The target is an SCP2 domain-containing protein from Streptomycetaceae, possibly a single domain of it. The site spans helices, strands and loops, and the binder is an antibody Fv.

Target sequence: MTVDHRTLFGALLADDDFTARLKDRGLSLYFVPPEPGAAVFVSSDGVAAGEPPFPPTLRFEMGQDTAHEIWSGRLPLMNAVVERRLAIKGPVGRVRQLADLLPAVCATYAELSARPRS

Starting design: VH: QVQLVQSGAEVKKPGASVKVSCKAFGYTSIDIPMHWVRQAPGQGLEWVGWIFLLNGKTNYAQKFQGRVTMTRDTSISTAYMELSRLRSDDTAVYYCARPDPKQYLKSVMAYWGQGTMVTVSS VL: DIQMTQSPSSVSASVGDRVTIACRASQSIGSSLNWYQQRPGKAPQLLIYAASTLQSGVPSRFSGSGSGTDFTLTINSLQPEDFATYYCQQYYSRPLTFGGGTKLEIK

Backbone model:
Amino acid sequence: MTVDHRTLFGALLADDDFTARLKDRGLSLYFVPPEPGAAVFVSSDGVAAGEPPFPPTLRFEMGQDTAHEIWSGRLPLMNAVVERRLAIKGPVGRVRQLADLLPAVCATYAELSARPRS
Amino acid sequence: QVQLVQSGAEVKKPGASVKVSCKAFGYTSIDIPMHWVRQAPGQGLEWVGWIFLLNGKTNYAQKFQGRVTMTRDTSISTAYMELSRLRSDDTAVYYCARPDPKQYLKSVMAYWGQGTMVTVSS
Amino acid sequence: DIQMTQSPSSVSASVGDRVTIACRASQSIGSSLNWYQQRPGKAPQLLIYAASTLQSGVPSRFSGSGSGTDFTLTINSLQPEDFATYYCQQYYSRPLTFGGGTKLEIK
Repeated sequence: MTVDHRTLFGALLADDDFTARLKDRGLSLYFVPPEPGAAVFVSSDGVAAGEPPFPPTLRFEMGQDTAHEIWSGRLPLMNAVVERRLAIKGPVGRVRQLADLLPAVCATYAELSARPRS
Repeated sequence: QVQLVQSGAEVKKPGASVKVSCKAFGYTSIDIPMHWVRQAPGQGLEWVGWIFLLNGKTNYAQKFQGRVTMTRDTSISTAYMELSRLRSDDTAVYYCARPDPKQYLKSVMAYWGQGTMVTVSS
Repeated sequence: DIQMTQSPSSVSASVGDRVTIACRASQSIGSSLNWYQQRPGKAPQLLIYAASTLQSGVPSRFSGSGSGTDFTLTINSLQPEDFATYYCQQYYSRPLTFGGGTKLEIK
């Protein structure tokens, strides 16, 4: 079962705690895979396909396989960067703010990946 | 084509309950909220609350807390709003509404049902 | 709760006129503001979200502006189908709240 970023962050943003943490930090995330037209923008307001409605605080360039390994908890973010599987654009302080949100993202990814596809 | 189809008009007595349904057409795997908004005759719009269709989490405006219950049945893509202990000032059109699944912003009501008139009279 | 105040409560105008409707929030809401049009006997329809972004299919004669507490909906060259009631709605925080509406009537 494939869980894309729209489904993943849509589920996370249905949770008030995650939404508030994203909003309080002013974080917005832009995921840009190599596939054309597959980019996803995430903010505390929701998830949008395609071009971001305002400049993101962090931009992530990675393939679907790399994203799967990161959200599965098998590949730490910085290892992916060192291995050149992930490029992160944005201030390092913002990356740190994201890092303590990762357990919630990975937990949600695991839950969604275990569900039968309907 | 996102389409929301609501149940028909209801006439109720004070003290009764009403349950309005809203069937969503157009599949999505994203957990998007269904909003409920009411409008008394000749009056403005009032947010009642929302329910997330997949996880079932709710949030109600404080005015309705304790009298409103929102539920859903994911197998038939239907959301419900039940309002209890009805009073004459609950007479209103009740709308369901939801975000665009493609350009999802959870608090932006892009698609609306046709409305359900609920009349509370002796 | 964030209170939304619309002005005027009603306006009379003619086809071809430029109409401006104001909406003021009781606290800063950034750009987290939507505008809806409601024609008589119909459900509301989304016109503008994020203060200034036109919803797909909405004519370009509609525009939104503002941020913080003061917001404006402008209709350039009013058309017969634009006679309706207009509502602003904030989504900065819950509960989501609407302005009281502005009824636009034919003169």

Every structure and outcome here is computed, and none has been tested by experiment. Binder residues carry H: for the heavy chain or L: for the light chain, while target residues have no prefix. Numbering runs sequentially along each chain.

## Step 1: H:Q103F

Does H:Q103F leave predicted binding intact?

Prediction: Yes, essentially untouched. In CDR-H3, the glutamine brushes V47, A48 and A49, whereas phenylalanine rests against A48. The added packing seems to earn little, and the starting design is kept.

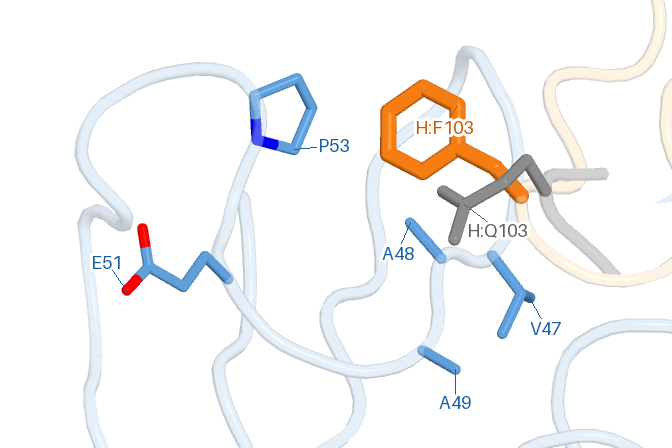
H:Q103F near V47, A48 and A49, with the old side chain gray, the new one orange and target residues blue. Only one of the repeated predictions is pictured each time, with dashes for its possible hydrogen bonds; only those that persist from model to model count as bonds in the text.

## Step 2: L:Y91K

We need a binder predicted to be at least as good as the best design so far. Does L:Y91K clear that bar?

Prediction: No, it falls far short. This CDR-L3 tyrosine only grazes D45, yet with lysine the binder cannot be placed reliably on the target. So light a contact does not explain the loss.

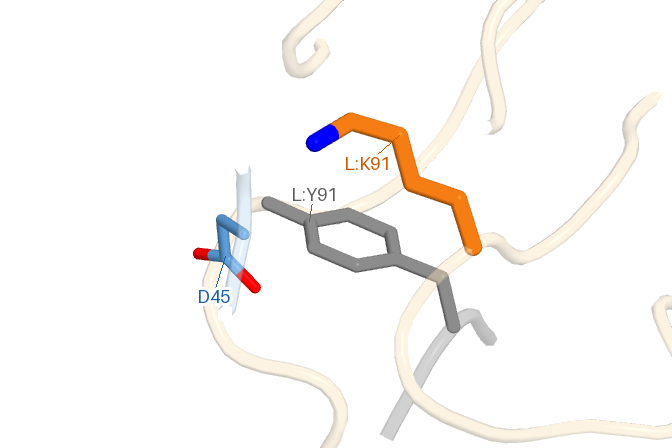
L:Y91K beside the target's D45.

## Step 3: H:Y104E

Does H:Y104E weaken or strengthen the modelled grip?

Prediction: It weakens it greatly. The CDR-H3 tyrosine lies against G46 and V47, and its backbone hydrogen-bonds to that of V47. Glutamate yields no dependable model of the complex, probably because a smaller, charged side chain cannot replace a broad ring against this strand.

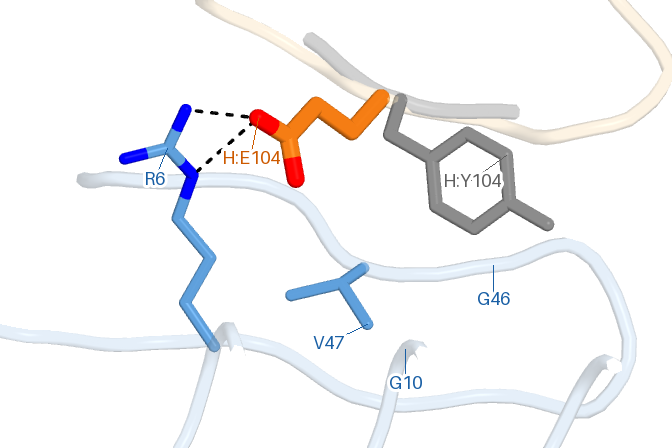
H:Y104E with R6, G10, G46 and V47.

## Step 4: H:K106P

Is binding expected to survive H:K106P?

Prediction: No, it is severely impaired. This CDR-H3 lysine hydrogen-bonds to T19 and the L13 backbone, while its own backbone pairs with that of D45. With proline, the binder's placement is uncertain. Proline lacks both the side-chain amine and the backbone NH, so it may forfeit all these bonds.

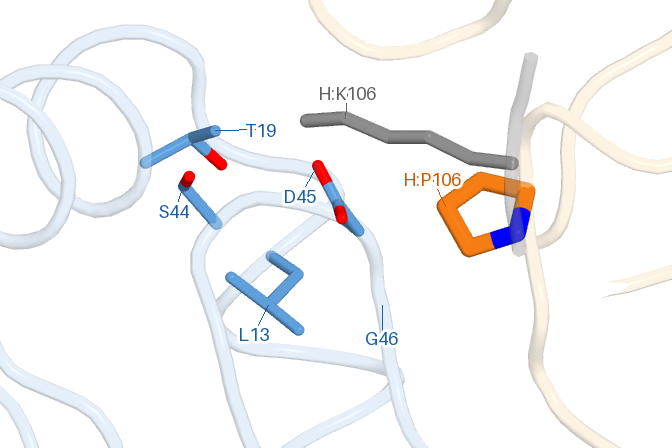
H:K106P among L13, T19 and D45.

## Step 5: H:K106T

Does H:K106T at least match the best design so far?

Prediction: No, it falls short, though by less than proline. Again, no trustworthy arrangement emerges. Threonine retains a backbone NH but is probably too short to reach L13 and T19, which suggests that lysine's side chain matters too.

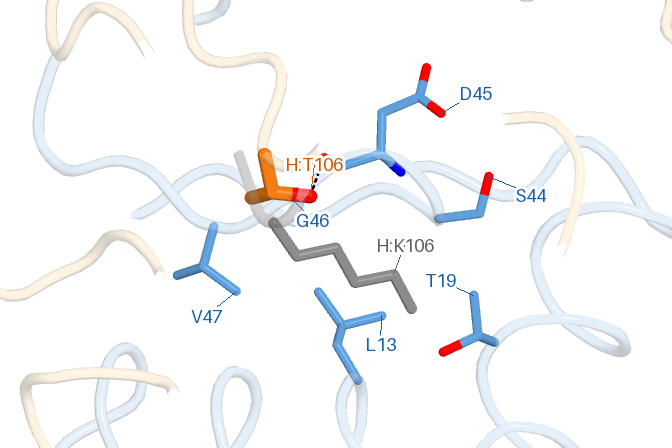
H:K106T with L13, T19, D45 and V47.

## Step 6: H:P33F

Does the computed grip loosen or tighten with H:P33F?

Prediction: It tightens, and the change is carried forward. The CDR-H1 proline has no lasting contact with the target, whereas phenylalanine presses on A14, whose small side chain leaves room for a ring against the helix.

The binder also shifts. H:D31 gains a salt bridge to R6 and H:F52 settles onto G10 and A11, while H:I30 leaves R6 and H:K106 loses its bond to T19. The benefit may come from both the ring and the shift.

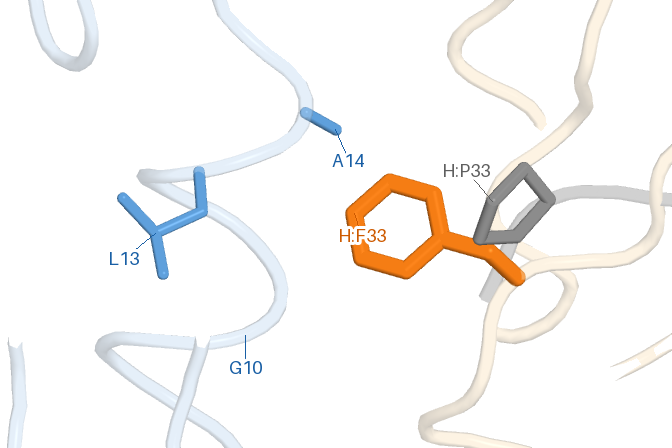
H:P33F facing G10, L13 and A14.

## Step 7: H:S29Y

Does H:S29Y preserve predicted binding?

Prediction: Yes, and it improves it, so tyrosine stays. In the best design so far, this CDR-H1 serine scarcely reaches R6. Tyrosine lies against that arginine, whose long, flat-tipped side chain is plausibly a good partner for a ring. Elsewhere, H:N59 gains a hydrogen bond to D16.

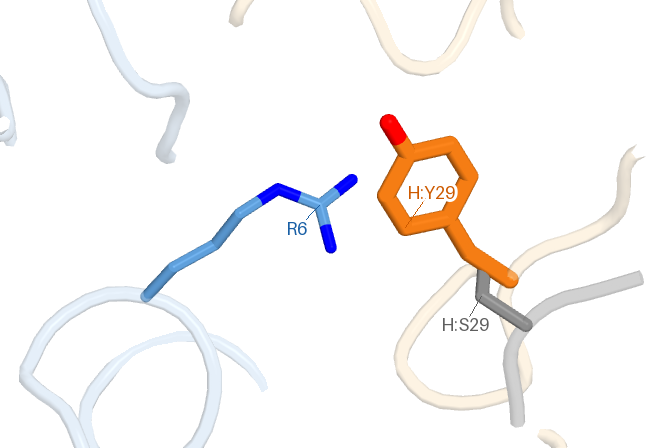
H:S29Y next to the target's R6.

## Step 8: H:F33L

Does H:F33L meet the standard of the best design so far?

Prediction: No, it falls below it. Leucine only skims A14, where phenylalanine sits snugly. The bond from H:N59 to D16 also goes, and new contacts of H:K57 with D15, H:Y104 with G46 and H:K106 with T19 do not compensate. Since proline and leucine both trail phenylalanine, this position appears to need the larger, flat ring.

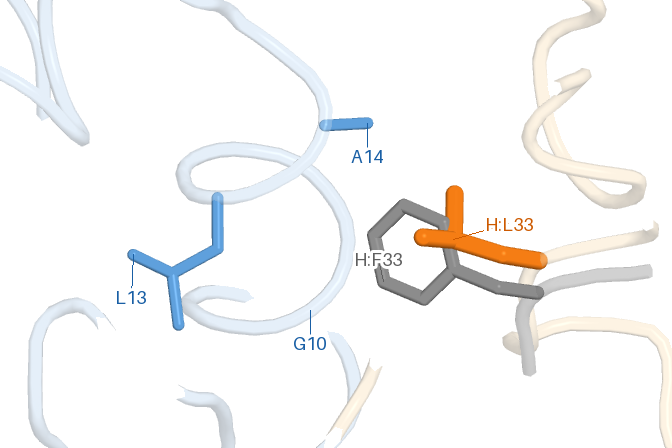
H:F33L alongside G10, L13 and A14.

## Step 9: H:K57L

Is the modelled hold weaker or stronger after H:K57L?

Prediction: Much weaker. At this CDR-H2 position, lysine and leucine both touch A14. Elsewhere, H:N59 loses its bond to D16 and H:K106 regains its bond to T19, an exchange that hardly explains so large a drop. The lost charge may matter, since D15 is nearby and forms a salt bridge with this lysine in the starting design.

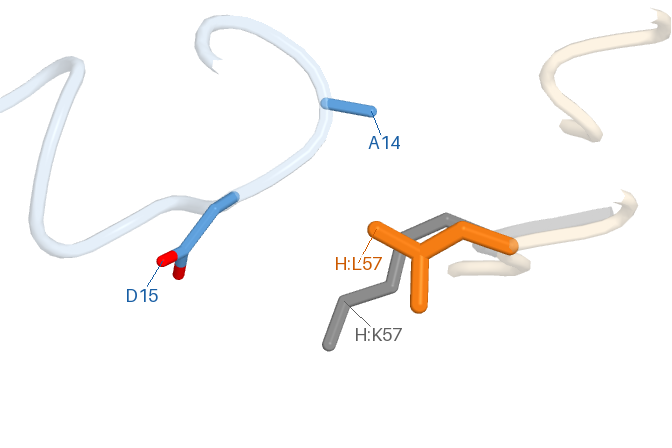
H:K57L beside A14 and D15.

## Step 10: L:S32R

Does computed binding hold up under L:S32R?

Prediction: Yes, and it gets better, so arginine is carried forward. The CDR-L1 serine makes only glancing contact with D45. Arginine lies along that loop residue and forms a salt bridge with it, so reach and positive charge are the likely reasons.

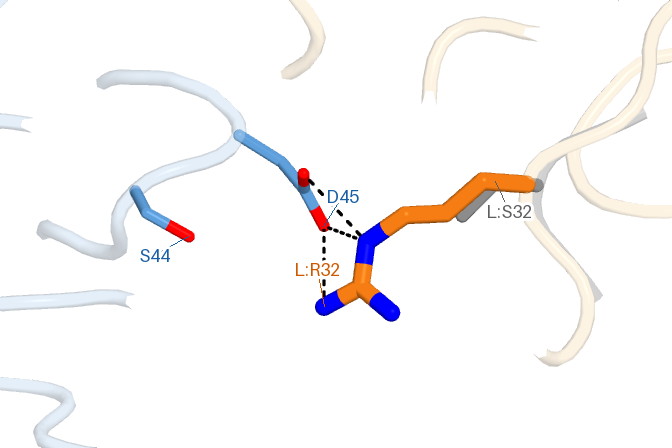
L:S32R near S44 and D45.

## Step 11: L:R32N

The best design so far sets the bar. Does L:R32N clear it?

Prediction: No, it comes up short. Asparagine hydrogen-bonds to D45 but gives up the packing and the salt bridge. A short, neutral side chain seems a poorer partner for this aspartate.

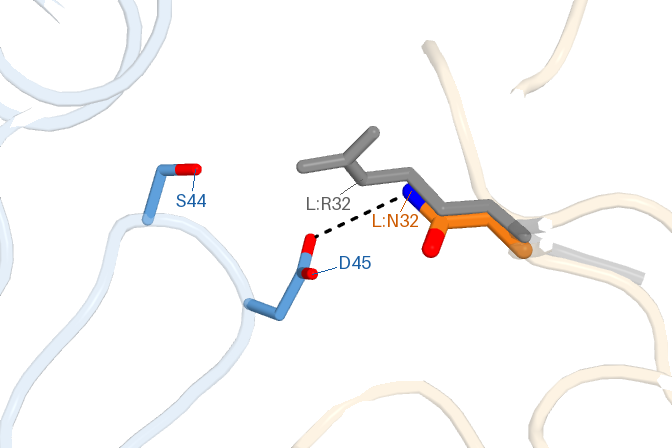
L:R32N with S44 and D45.

## Step 12: L:R32K

Would L:R32K weaken or strengthen the predicted grip?

Prediction: Neither, the grip is essentially unchanged. Lysine reproduces both the packing and the salt bridge with D45, suggesting that either long, positive side chain serves. Arginine stays in place.

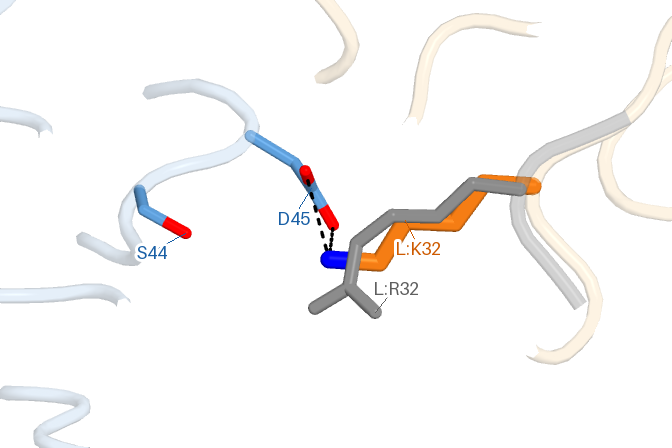
L:R32K opposite S44 and D45.

## Step 13: L:R94H

Does L:R94H leave modelled binding intact?

Prediction: Yes, and it improves it, so histidine is kept. The CDR-L3 arginine rests on D16 and forms a salt bridge with it, while histidine hardly meets it. Elsewhere, H:W50 comes to lie against A14 and H:K106 stops packing against D45. These contacts do not clearly explain the gain, but a salt bridge is evidently not always worth keeping.

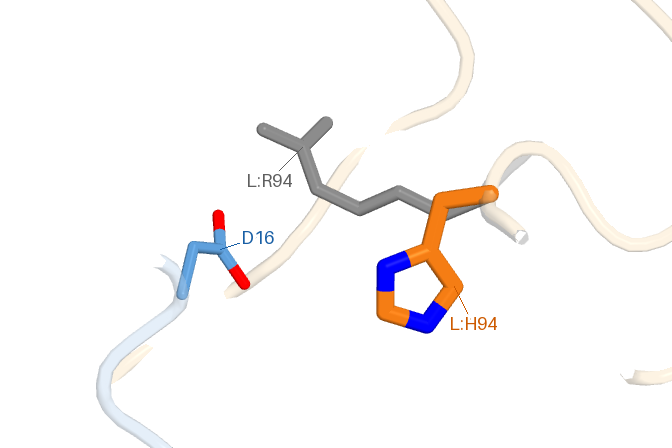
L:R94H beside the target's D16.

## Step 14: H:W50V

Is H:W50V at least as good as the best design so far?

Prediction: Yes, it roughly matches it. Valine loses the CDR-H2 tryptophan's contact with A14, and H:Y104 loses a hydrogen bond to S43. Other contacts may offset this: H:N59 bonds to the A14 backbone, H:K106 packs against D45 again, and L:R32 reaches K23. With no clear gain, tryptophan is retained.

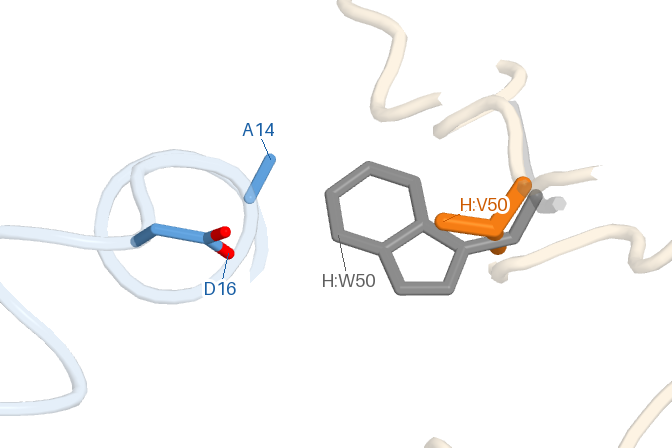
H:W50V near A14 and D16.

## What this target wants

The best design overall carries H:S29Y/H:P33F/L:S32R/L:R94H. It is predicted to bind far better than the starting design, with a confidently modelled interface.

Final design: VH: QVQLVQSGAEVKKPGASVKVSCKAFGYTYIDIFMHWVRQAPGQGLEWVGWIFLLNGKTNYAQKFQGRVTMTRDTSISTAYMELSRLRSDDTAVYYCARPDPKQYLKSVMAYWGQGTMVTVSS VL: DIQMTQSPSSVSASVGDRVTIACRASQSIGSRLNWYQQRPGKAPQLLIYAASTLQSGVPSRFSGSGSGTDFTLTINSLQPEDFATYYCQQYYSHPLTFGGGTKLEIK

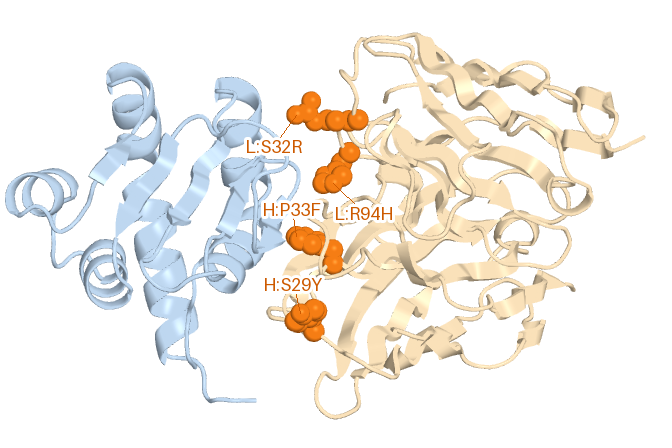
The whole final complex, with the target pale blue, the binder pale orange and side chains that differ from the start as orange spheres.

The predictions favor a CDR-H3 with tyrosine at H:104, lying against the strands around G46 and V47, and lysine at H:106, linking the backbones of L13 and D45. Along the helix from R6 to A14 they favor aromatic rings: phenylalanine at H:33, which shares A14 with H:F52, and tyrosine at H:29, although its contact with R6 is not evident in the final model. They also favor lysine at H:57, tyrosine at L:91, and arginine or lysine at L:32 to pair with D45. At L:94, histidine fares better than arginine, while H:103 and H:50 each tolerate the one replacement tried.

The changes predicted to cost most are glutamate at H:104, proline at H:106, leucine at H:57 and lysine at L:91. Threonine at H:106, leucine or proline at H:33, and short, neutral side chains at L:32 are also disfavored.